Substitutions in an antibody Fv against a molybdopterin synthase sulfur carrier subunit

The starting design was a 232-residue antibody Fv, modelled against the molybdopterin synthase sulfur carrier subunit from the Bacteroidota/Chlorobiota group. It sat across a target helix and the neighbouring strand, with the heavy chain making nearly all the contacts. Every structure and binding effect described here was predicted by computation, not measured.

Target sequence: MGGSGGPLKIRVRLFASARELAGFETRELELPADGTLEDVWRQLESVNPAFERWKESTRFAVNQEYVRGGLRLRDGDEVAVLPPVSGG

Starting design: VH: QVQLVQSGAEVKKPGSSVKVSCKASGYTFSFYVISWVRQAPGQGLEWMGRIVPSIDVTNYAQKFQGRVTITADKSTSTAYMELSSLRSEDTAVYYCARGGNTRGSPHALDYWGQGTTVTVSS VL: QSVLTQPPSASGTPGQRVTISCSGSSSNIGNYGVNWYQQLPGTAPKLLIYDNNKRPRGVPDRFSGSKSGTSASLAISGLQSEDEADYYCAAGDNNEAPIVFGGGIKLTVL

The predicted pose of the binder on its target:
Amino acid sequence: MGGSGGPLKIRVRLFASARELAGFETRELELPADGTLEDVWRQLESVNPAFERWKESTRFAVNQEYVRGGLRLRDGDEVAVLPPVSGG
Amino acid sequence: QVQLVQSGAEVKKPGSSVKVSCKASGYTFSFYVISWVRQAPGQGLEWMGRIVPSIDVTNYAQKFQGRVTITADKSTSTAYMELSSLRSEDTAVYYCARGGNTRGSPHALDYWGQGTTVTVSS
Amino acid sequence: QSVLTQPPSASGTPGQRVTISCSGSSSNIGNYGVNWYQQLPGTAPKLLIYDNNKRPRGVPDRFSGSKSGTSASLAISGLQSEDEADYYCAAGDNNEAPIVFGGGIKLTVL
Repeated sequence: MGGSGGPLKIRVRLFASARELAGFETRELELPADGTLEDVWRQLESVNPAFERWKESTRFAVNQEYVRGGLRLRDGDEVAVLPPVSGG
Repeated sequence: QVQLVQSGAEVKKPGSSVKVSCKASGYTFSFYVISWVRQAPGQGLEWMGRIVPSIDVTNYAQKFQGRVTITADKSTSTAYMELSSLRSEDTAVYYCARGGNTRGSPHALDYWGQGTTVTVSS
Repeated sequence: QSVLTQPPSASGTPGQRVTISCSGSSSNIGNYGVNWYQQLPGTAPKLLIYDNNKRPRGVPDRFSGSKSGTSASLAISGLQSEDEADYYCAAGDNNEAPIVFGGGIKLTVL
């Protein structure tokens, strides 16, 4: 049974230098039905390849809870992209 | 089967605009990037810009900034490239090509359209 | 001129191994994976190697890629007449564009 339930619609919120690097603060995006945080990151790399350098230092929150990469996402999730802040 | 089919050849006068279409099939359009690459006669490949349809973001090569507009219509799985203020040096074959995003390899252009010849002459 | 430099031509005879070079800098090849494209006369380019050394499905294993520092190489072993084509390297670049191409190299098979 392929593609049960269509693509995920995710809201991405970018903070601090991530917002500056991407050129936007909030955007809706489409992911495959089995989409994960890794897929969100790959989309950011497609927006600006300079994101590749930040992969290990950037943190994510899904629906305001800090999470690790590889987390399966659900339709309507809000993903916050949190680069390191000063002192970090 | 992944296919990118482009609109037909165009002959244009200097100062006009051209809009080339690129219809994608055989994959989920919004999960990949579409880049536009041109090649003047006897010359190499030149990246012009791209669109990321899943998030509706565009990037343009500095050389074309202000003259090129790249758009996509997700409902028809079609990308468009419009180049304005044409001059004779814009005579080239224009390709669309699919790039990685949530699927495929980033920055690699794995499938290419057949090319659209645009001739700019007075 | 491109920030990625390729010699304009190379040649070889059937059965030989040929190496095609691409020189860049820390802003491109040093930071980003290198892709290689083959363009047969009168046709669209075709992806031959991606992410330095990976082959797409359908590309023979006699094509191989490598990267050392700010330089990349495409090697073709067991050279065949159908390998006569233009070859382009490509990479991202911090300063120029998400994708920049080398100037291309015409490979002639004698």

Numbering runs sequentially along each chain, and binder residues are marked heavy or light. Along the strand, heavy Ser54 made a backbone-to-backbone hydrogen bond with target Glu30, which also received a hydrogen bond from heavy Ser30 and a salt bridge from heavy Lys74. Heavy Ile55 and Val57 covered a largely hydrophobic patch around target Phe24, while heavy Phe31 lay against target Pro7, Leu31 and Pro32. CDR-H3 followed the helix from target Asp39 onward, heavy Arg50 bonded to the backbone of target Ser46 and Val47, and light Tyr32 rested on target Pro49 and Glu52.

Each step was made from the best design so far, called the template, and compared with it.

1. Heavy F31I lowered predicted affinity. The phenylalanine ring had covered target Pro7, Leu31 and Pro32, and with isoleucine the complex could not be placed reliably. Aromatic faces pack well against proline rings, so a shorter, branched side chain was probably a poor replacement despite being hydrophobic. The starting design remained the template.

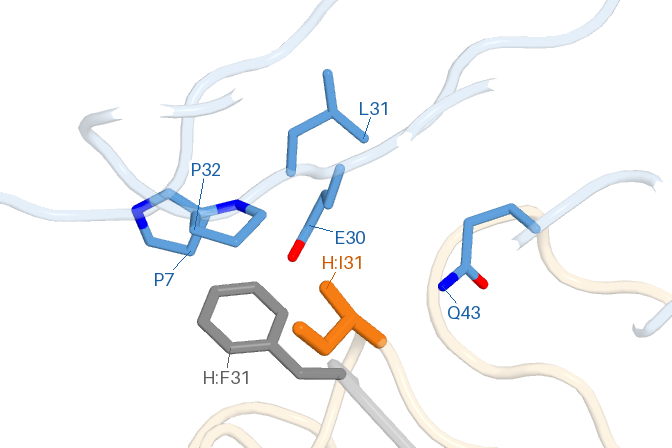
Heavy F31I near target Pro7, Leu31 and Pro32, with the old side chain in gray, the new one in orange and target residues in blue. Dashes in these pictures mark polar contacts in a single prediction; the text follows the consensus of the predictions, so the two can differ.

2. With heavy I55L/G104L, predicted affinity was about the same. Heavy Leu55 kept the packing against target Phe24 and Leu29 and the backbone hydrogen bond to Arg27, but its side chain met Gln43 in place of Arg27. Heavy Leu104 only grazed target Arg42, where glycine had made a backbone hydrogen bond. Heavy Asn101 also lost its hydrogen bonds, perhaps offset by new contacts from heavy Phe31, Arg50 and Pro106. Neither substitution was kept.

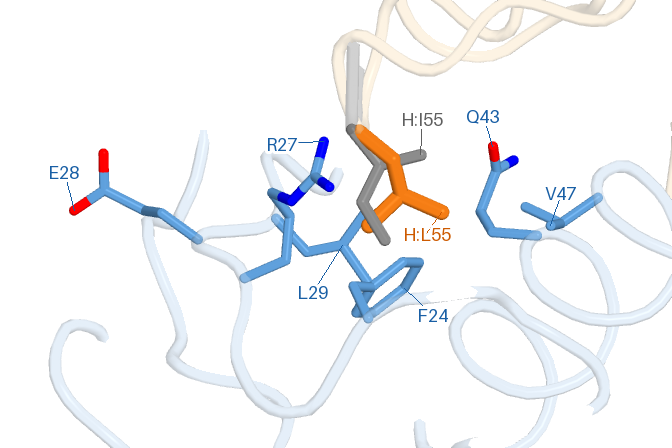
Heavy I55L among target Phe24, Arg27, Leu29 and Gln43.

3. Heavy S54F/T102Q scored far below the template. Heavy Ser54 had hydrogen-bonded to target Glu30 and Gln43, and heavy Thr102 had rested against Asp39 and Gln43. The variant gave no dependable structure. A phenyl ring may not fit where the two backbones approach so closely, but the effects of the two substitutions could not be separated.

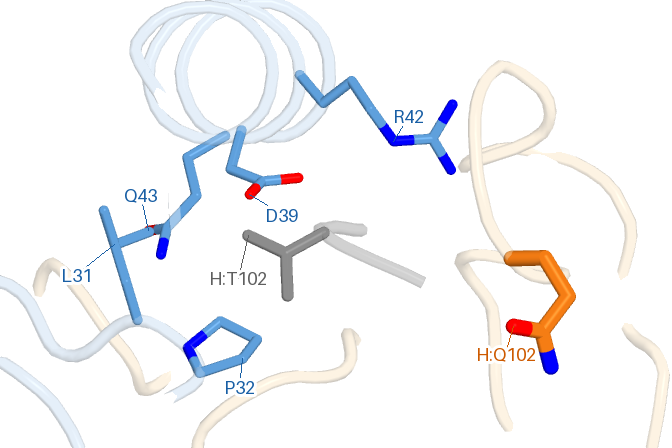
Heavy T102Q laid onto the template's pose, near target Asp39, Arg42 and Gln43.

4. Heavy S54Y/light Y32I made the modelled interaction much weaker. The pair put a large ring in place of the serine beside target Glu30 and Gln43, and removed the ring that had covered target Pro49 and Glu52. With no trustworthy pose to inspect, crowding at the first site and lost packing at the second were both plausible causes.

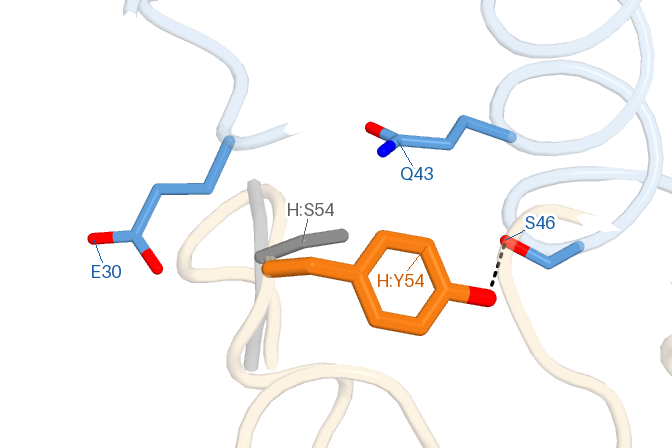
Heavy S54Y with target Glu30, Gln43 and Ser46.

5. Heavy V52N left predicted affinity essentially unchanged. Valine had only brushed target Ser46, whereas the asparagine hydrogen-bonded to both Gln43 and Ser46. Meanwhile heavy Asn101 lost its backbone bond to target Arg42. Polar groups must give up water to pair at an interface, which may be why the new bonds brought no net gain. The template kept its valine.

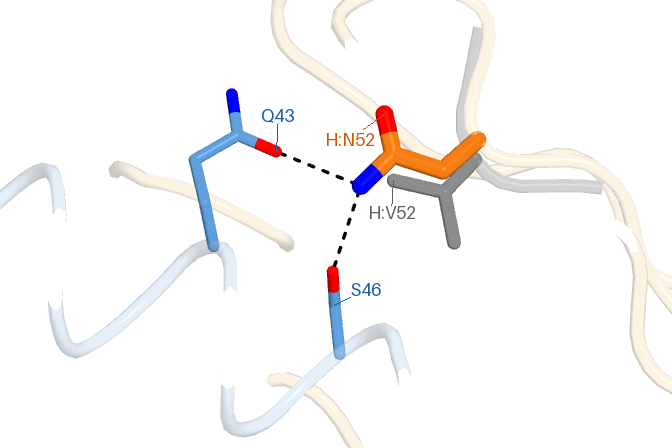
Heavy V52N beside target Gln43 and Ser46.

6. Heavy I55L on its own scored about level with the template and was not carried forward. As in step 2, leucine held on to target Phe24 and Leu29, traded packing on Arg27 for Gln43, and preserved the backbone bond to Arg27. Heavy Val57 picked up packing against target Arg27, while heavy Asp56 lost its bond to that residue. The patch appeared to accept either branching pattern in a hydrophobic side chain of this size.

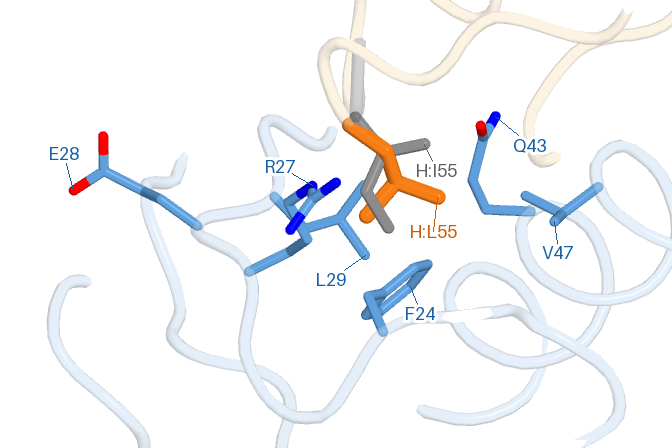
Heavy I55L with target Phe24, Arg27, Leu29 and Val47.

7. Heavy V33P increased predicted affinity and became part of the template. Proline, like valine, made only marginal contact with target Ser46, so direct contacts did not explain the gain. Nearby, heavy Phe31 added packing on target Glu30 and a backbone hydrogen bond to Gln43, and heavy Val52 reached target Val47. Against that, heavy Asn101 lost its bonds to target Arg42 and Ser46, and heavy Thr102 left Gln43. Proline restricts the backbone, so it may have held CDR-H1 in a shape that seated its neighbours better.

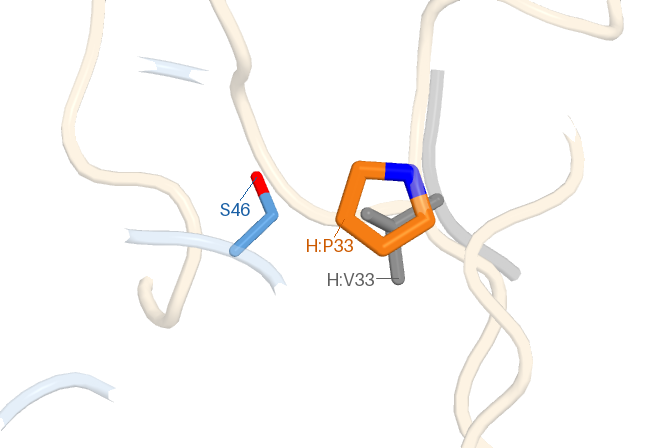
Heavy V33P next to target Ser46.

8. Heavy S54K was predicted to diminish binding sharply. Serine had paired with the backbone of target Glu30 while fitting against Gln43 and hydrogen-bonding to it, and the lysine variant could not be positioned with confidence. This step isolated the position. Even with an acidic target residue close by, a long cationic side chain did poorly, suggesting that space mattered more here than charge.

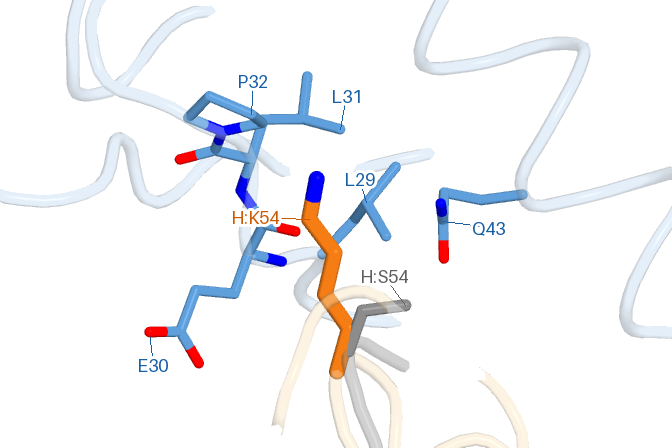
Heavy S54K laid onto the template's pose, near target Leu29, Glu30 and Gln43.

9. Predicted affinity was far lower for heavy I55E/light N94W. Heavy Ile55 had lain against target Phe24, Arg27 and Leu29, while light Asn94 had hardly reached target Arg53. No reliable arrangement emerged for the variant. Burying a carboxylate on a hydrophobic patch would be costly even near an arginine, though the bulky tryptophan could also have contributed.

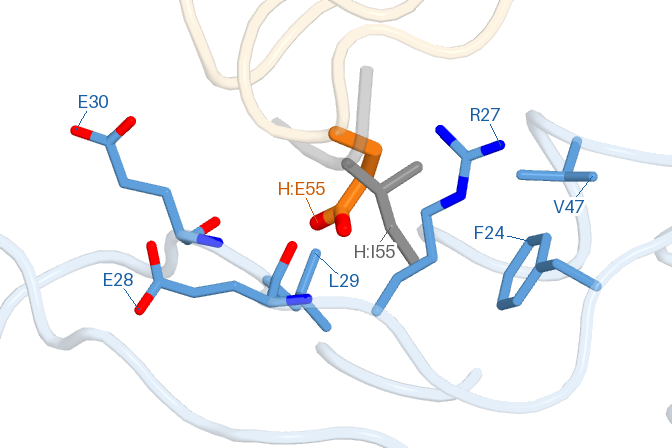
Heavy I55E laid onto the template's pose, by target Phe24, Arg27 and Leu29.

10. With heavy V52Y, the modelled interaction got much weaker. In this template the valine was tucked against target Ser46 and Val47, and tyrosine left the pose uncertain. Since the compact asparagine had been tolerated on the earlier template, size seemed a likelier problem than polarity.

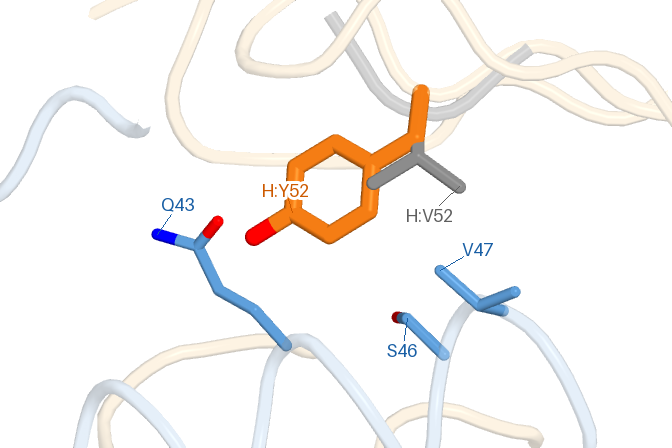
Heavy V52Y with target Gln43, Ser46 and Val47.

11. Heavy S54F/I55E caused a large decrease in predicted affinity. These adjacent residues had tied CDR-H2 to the target strand through backbone bonds to Glu30 and Arg27, with the isoleucine also covering Phe24 and Leu29. The variant yielded no credible complex. Added bulk and a buried charge may both have hurt, but neither substitution was ever tested alone.

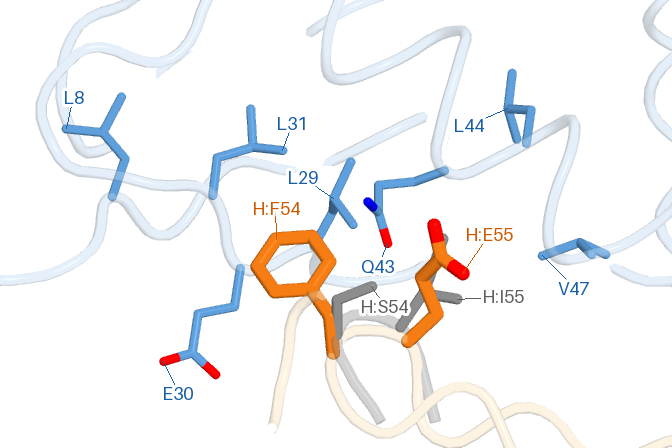
Heavy S54F/I55E laid onto the template's pose, among target Leu29, Glu30, Gln43 and Val47.

12. Heavy I55L/P106V made little difference to the modelled interaction, and the template stayed as it was. Leucine behaved as before, and heavy Val106 sat against target Glu45 and Ser46 just as proline had, so a small nonpolar residue seemed sufficient there. Heavy Arg103 gained packing on target Arg42 but also came near the like charge of target Lys55.

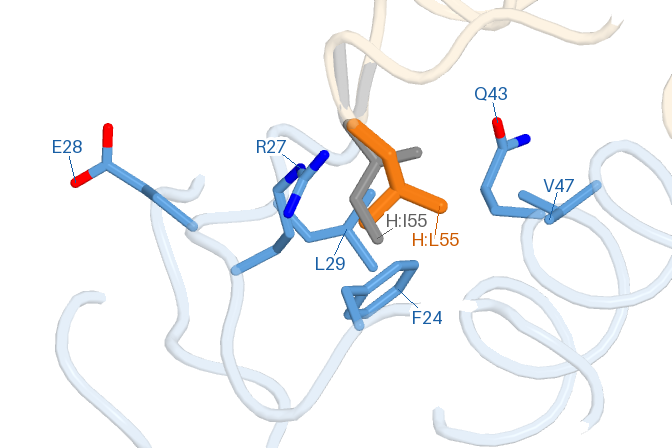
Heavy I55L beside target Phe24, Leu29 and Gln43.

13. Heavy T28D/light Y32L scored roughly even with the template and was not kept. Heavy position 28 had no consistent target contact with either side chain. Light Leu32 retained the packing on target Pro49 but lost the hydrogen bond that tyrosine made to Arg53 in this template. That bond looked dispensable as long as the proline stayed covered, and the result cautioned against blaming step 4 simply on the loss of the aromatic ring.

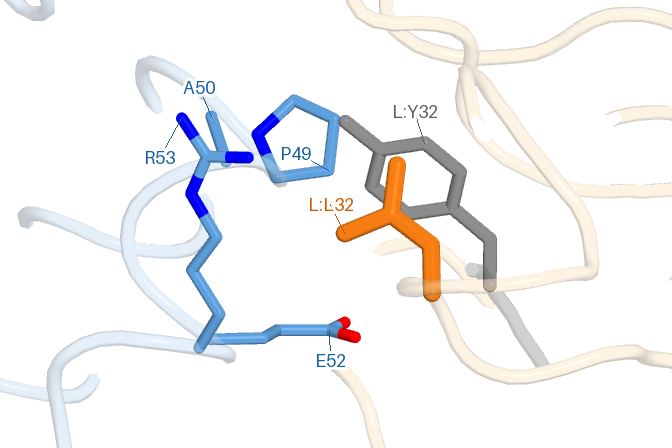
Light Y32L near target Pro49, Glu52 and Arg53.

14. For heavy V52L/S54Y, predicted affinity was lower. The Fv moved to a different part of the target. Heavy Leu52 lay against target Glu65 and Tyr66, while heavy Tyr54 nestled among Phe15, Tyr66, Leu82, Pro83 and Val85, with hydrogen bonds to Tyr66 and Pro83. These contacts came at the expense of the old ones with target Glu30, Gln43, Ser46 and Val47. The enlarged loop probably no longer fitted its original site.

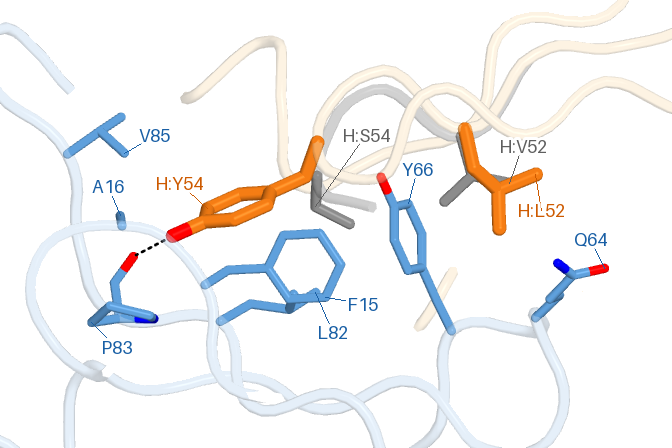
Heavy V52L/S54Y with the old binder laid onto the new pose, near target Phe15, Tyr66 and Pro83.

15. Heavy V52Y/H107I was predicted to diminish binding greatly. Heavy His107 had bonded to the backbone of target Glu45 and touched Ser46 and Pro49, next to the patch held by heavy Val52. The variant's placement was too uncertain to assign contacts. Heavy V52Y alone had produced a large drop in step 10, so little could be inferred about the isoleucine.

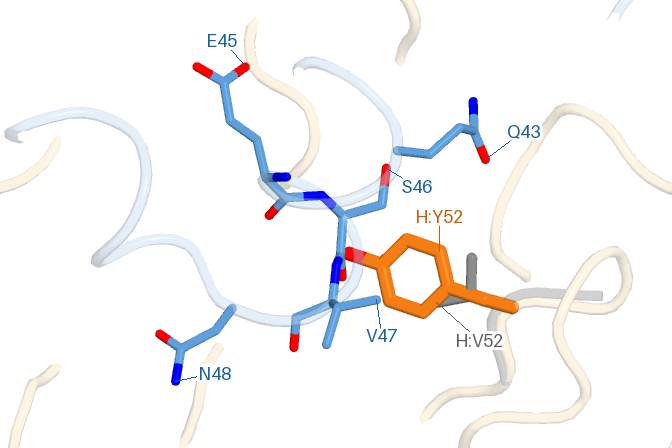
Heavy V52Y laid onto the template's pose, by target Gln43, Ser46 and Val47.

16. Light N94D/P98G gave much higher predicted affinity, and both substitutions entered the template. Where asparagine had scarcely touched target Arg53, light Asp94 formed a salt bridge, adding a complementary charge with almost no change in size. Light Gly98 gave up most of the proline's packing on target Pro49, but may have let CDR-L3 adjust. The heavy chain also gained contacts, with Arg50 packing on target Ser46, Gly104 bonding to target Arg42, and Ser105 bonding to target Glu52. The salt bridge was an appealing explanation, but no variant separated the two substitutions.

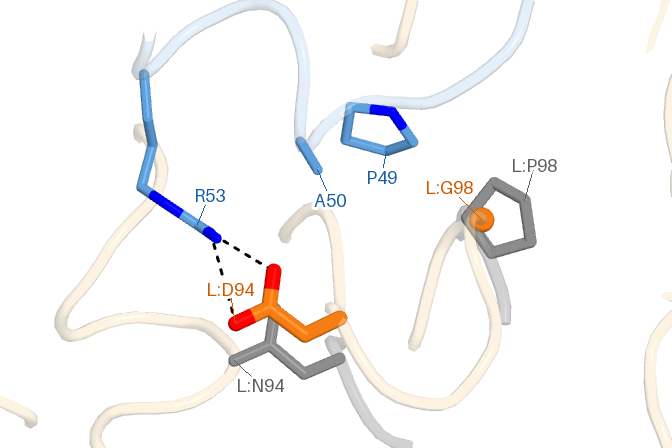
Light N94D/P98G with target Pro49, Ala50 and Arg53.

17. Heavy N101G scored below the new template and was not kept. The asparagine's backbone hydrogen bond to target Arg42 was present again in that template, whereas glycine only skimmed Arg42, Gln43 and Ser46. Heavy Ser105 also lost its bond to target Glu52. New packing by heavy Thr102 and a salt bridge from heavy Arg103 to target Asp34 did not make up the difference. Glycine may have loosened CDR-H3 and shifted it along the helix.

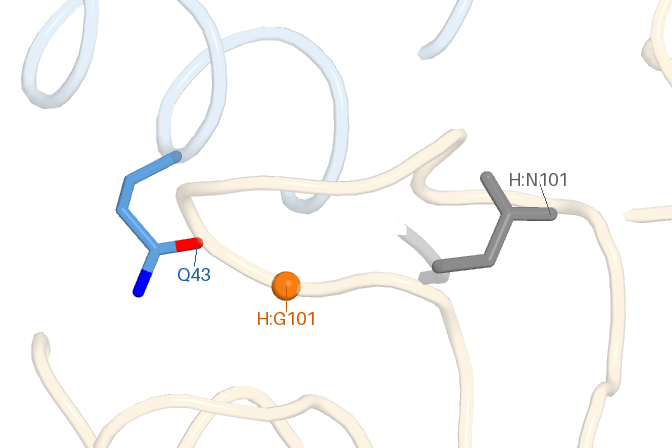
Heavy N101G with the old binder laid onto the new pose, beside target Gln43.

The best design overall came from step 16. It carried heavy V33P and light N94D/P98G, its predicted affinity was far higher than that of the starting design, and its interface was modelled with confidence.

Final design: VH: QVQLVQSGAEVKKPGSSVKVSCKASGYTFSFYPISWVRQAPGQGLEWMGRIVPSIDVTNYAQKFQGRVTITADKSTSTAYMELSSLRSEDTAVYYCARGGNTRGSPHALDYWGQGTTVTVSS VL: QSVLTQPPSASGTPGQRVTISCSGSSSNIGNYGVNWYQQLPGTAPKLLIYDNNKRPRGVPDRFSGSKSGTSASLAISGLQSEDEADYYCAAGDDNEAGIVFGGGIKLTVL

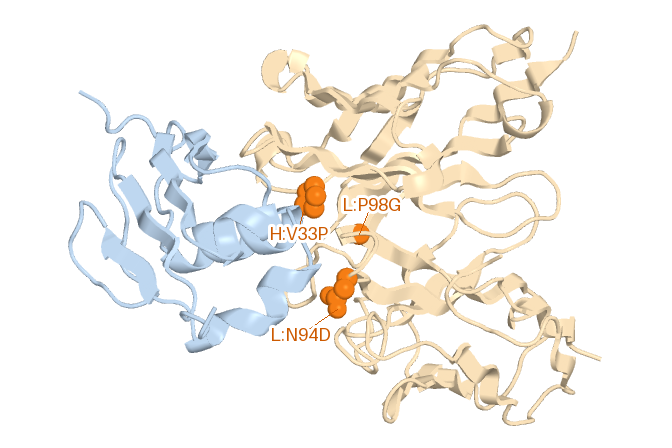
The whole final complex, with the target in pale blue, the binder in pale orange and the side chains that differ from the start as orange spheres.

For this target, the predictions favor a compact CDR-H2 held against the strand and helix. That means serine at heavy 54 beside target Glu30 and Gln43, a small residue such as valine or asparagine at heavy 52 by target Ser46, and isoleucine or leucine at heavy 55 over target Phe24 and Leu29. In CDR-H1 they favor phenylalanine at heavy 31 against target Leu31 and Pro32, and proline at heavy 33. Along the helix they prefer asparagine to glycine at heavy 101 and accept proline or valine at heavy 106. Heavy Arg50 and Lys74 supplied polar contacts in both the starting and final models, but were never varied.

On the light chain, the predictions favor tyrosine or leucine at position 32 over target Pro49, and aspartate at 94 facing target Arg53, together with glycine at 98. They argue against large side chains at heavy 52 or 54, against swapping the ring at heavy 31 for isoleucine and, on the evidence of paired substitutions only, against a negative charge at heavy 55.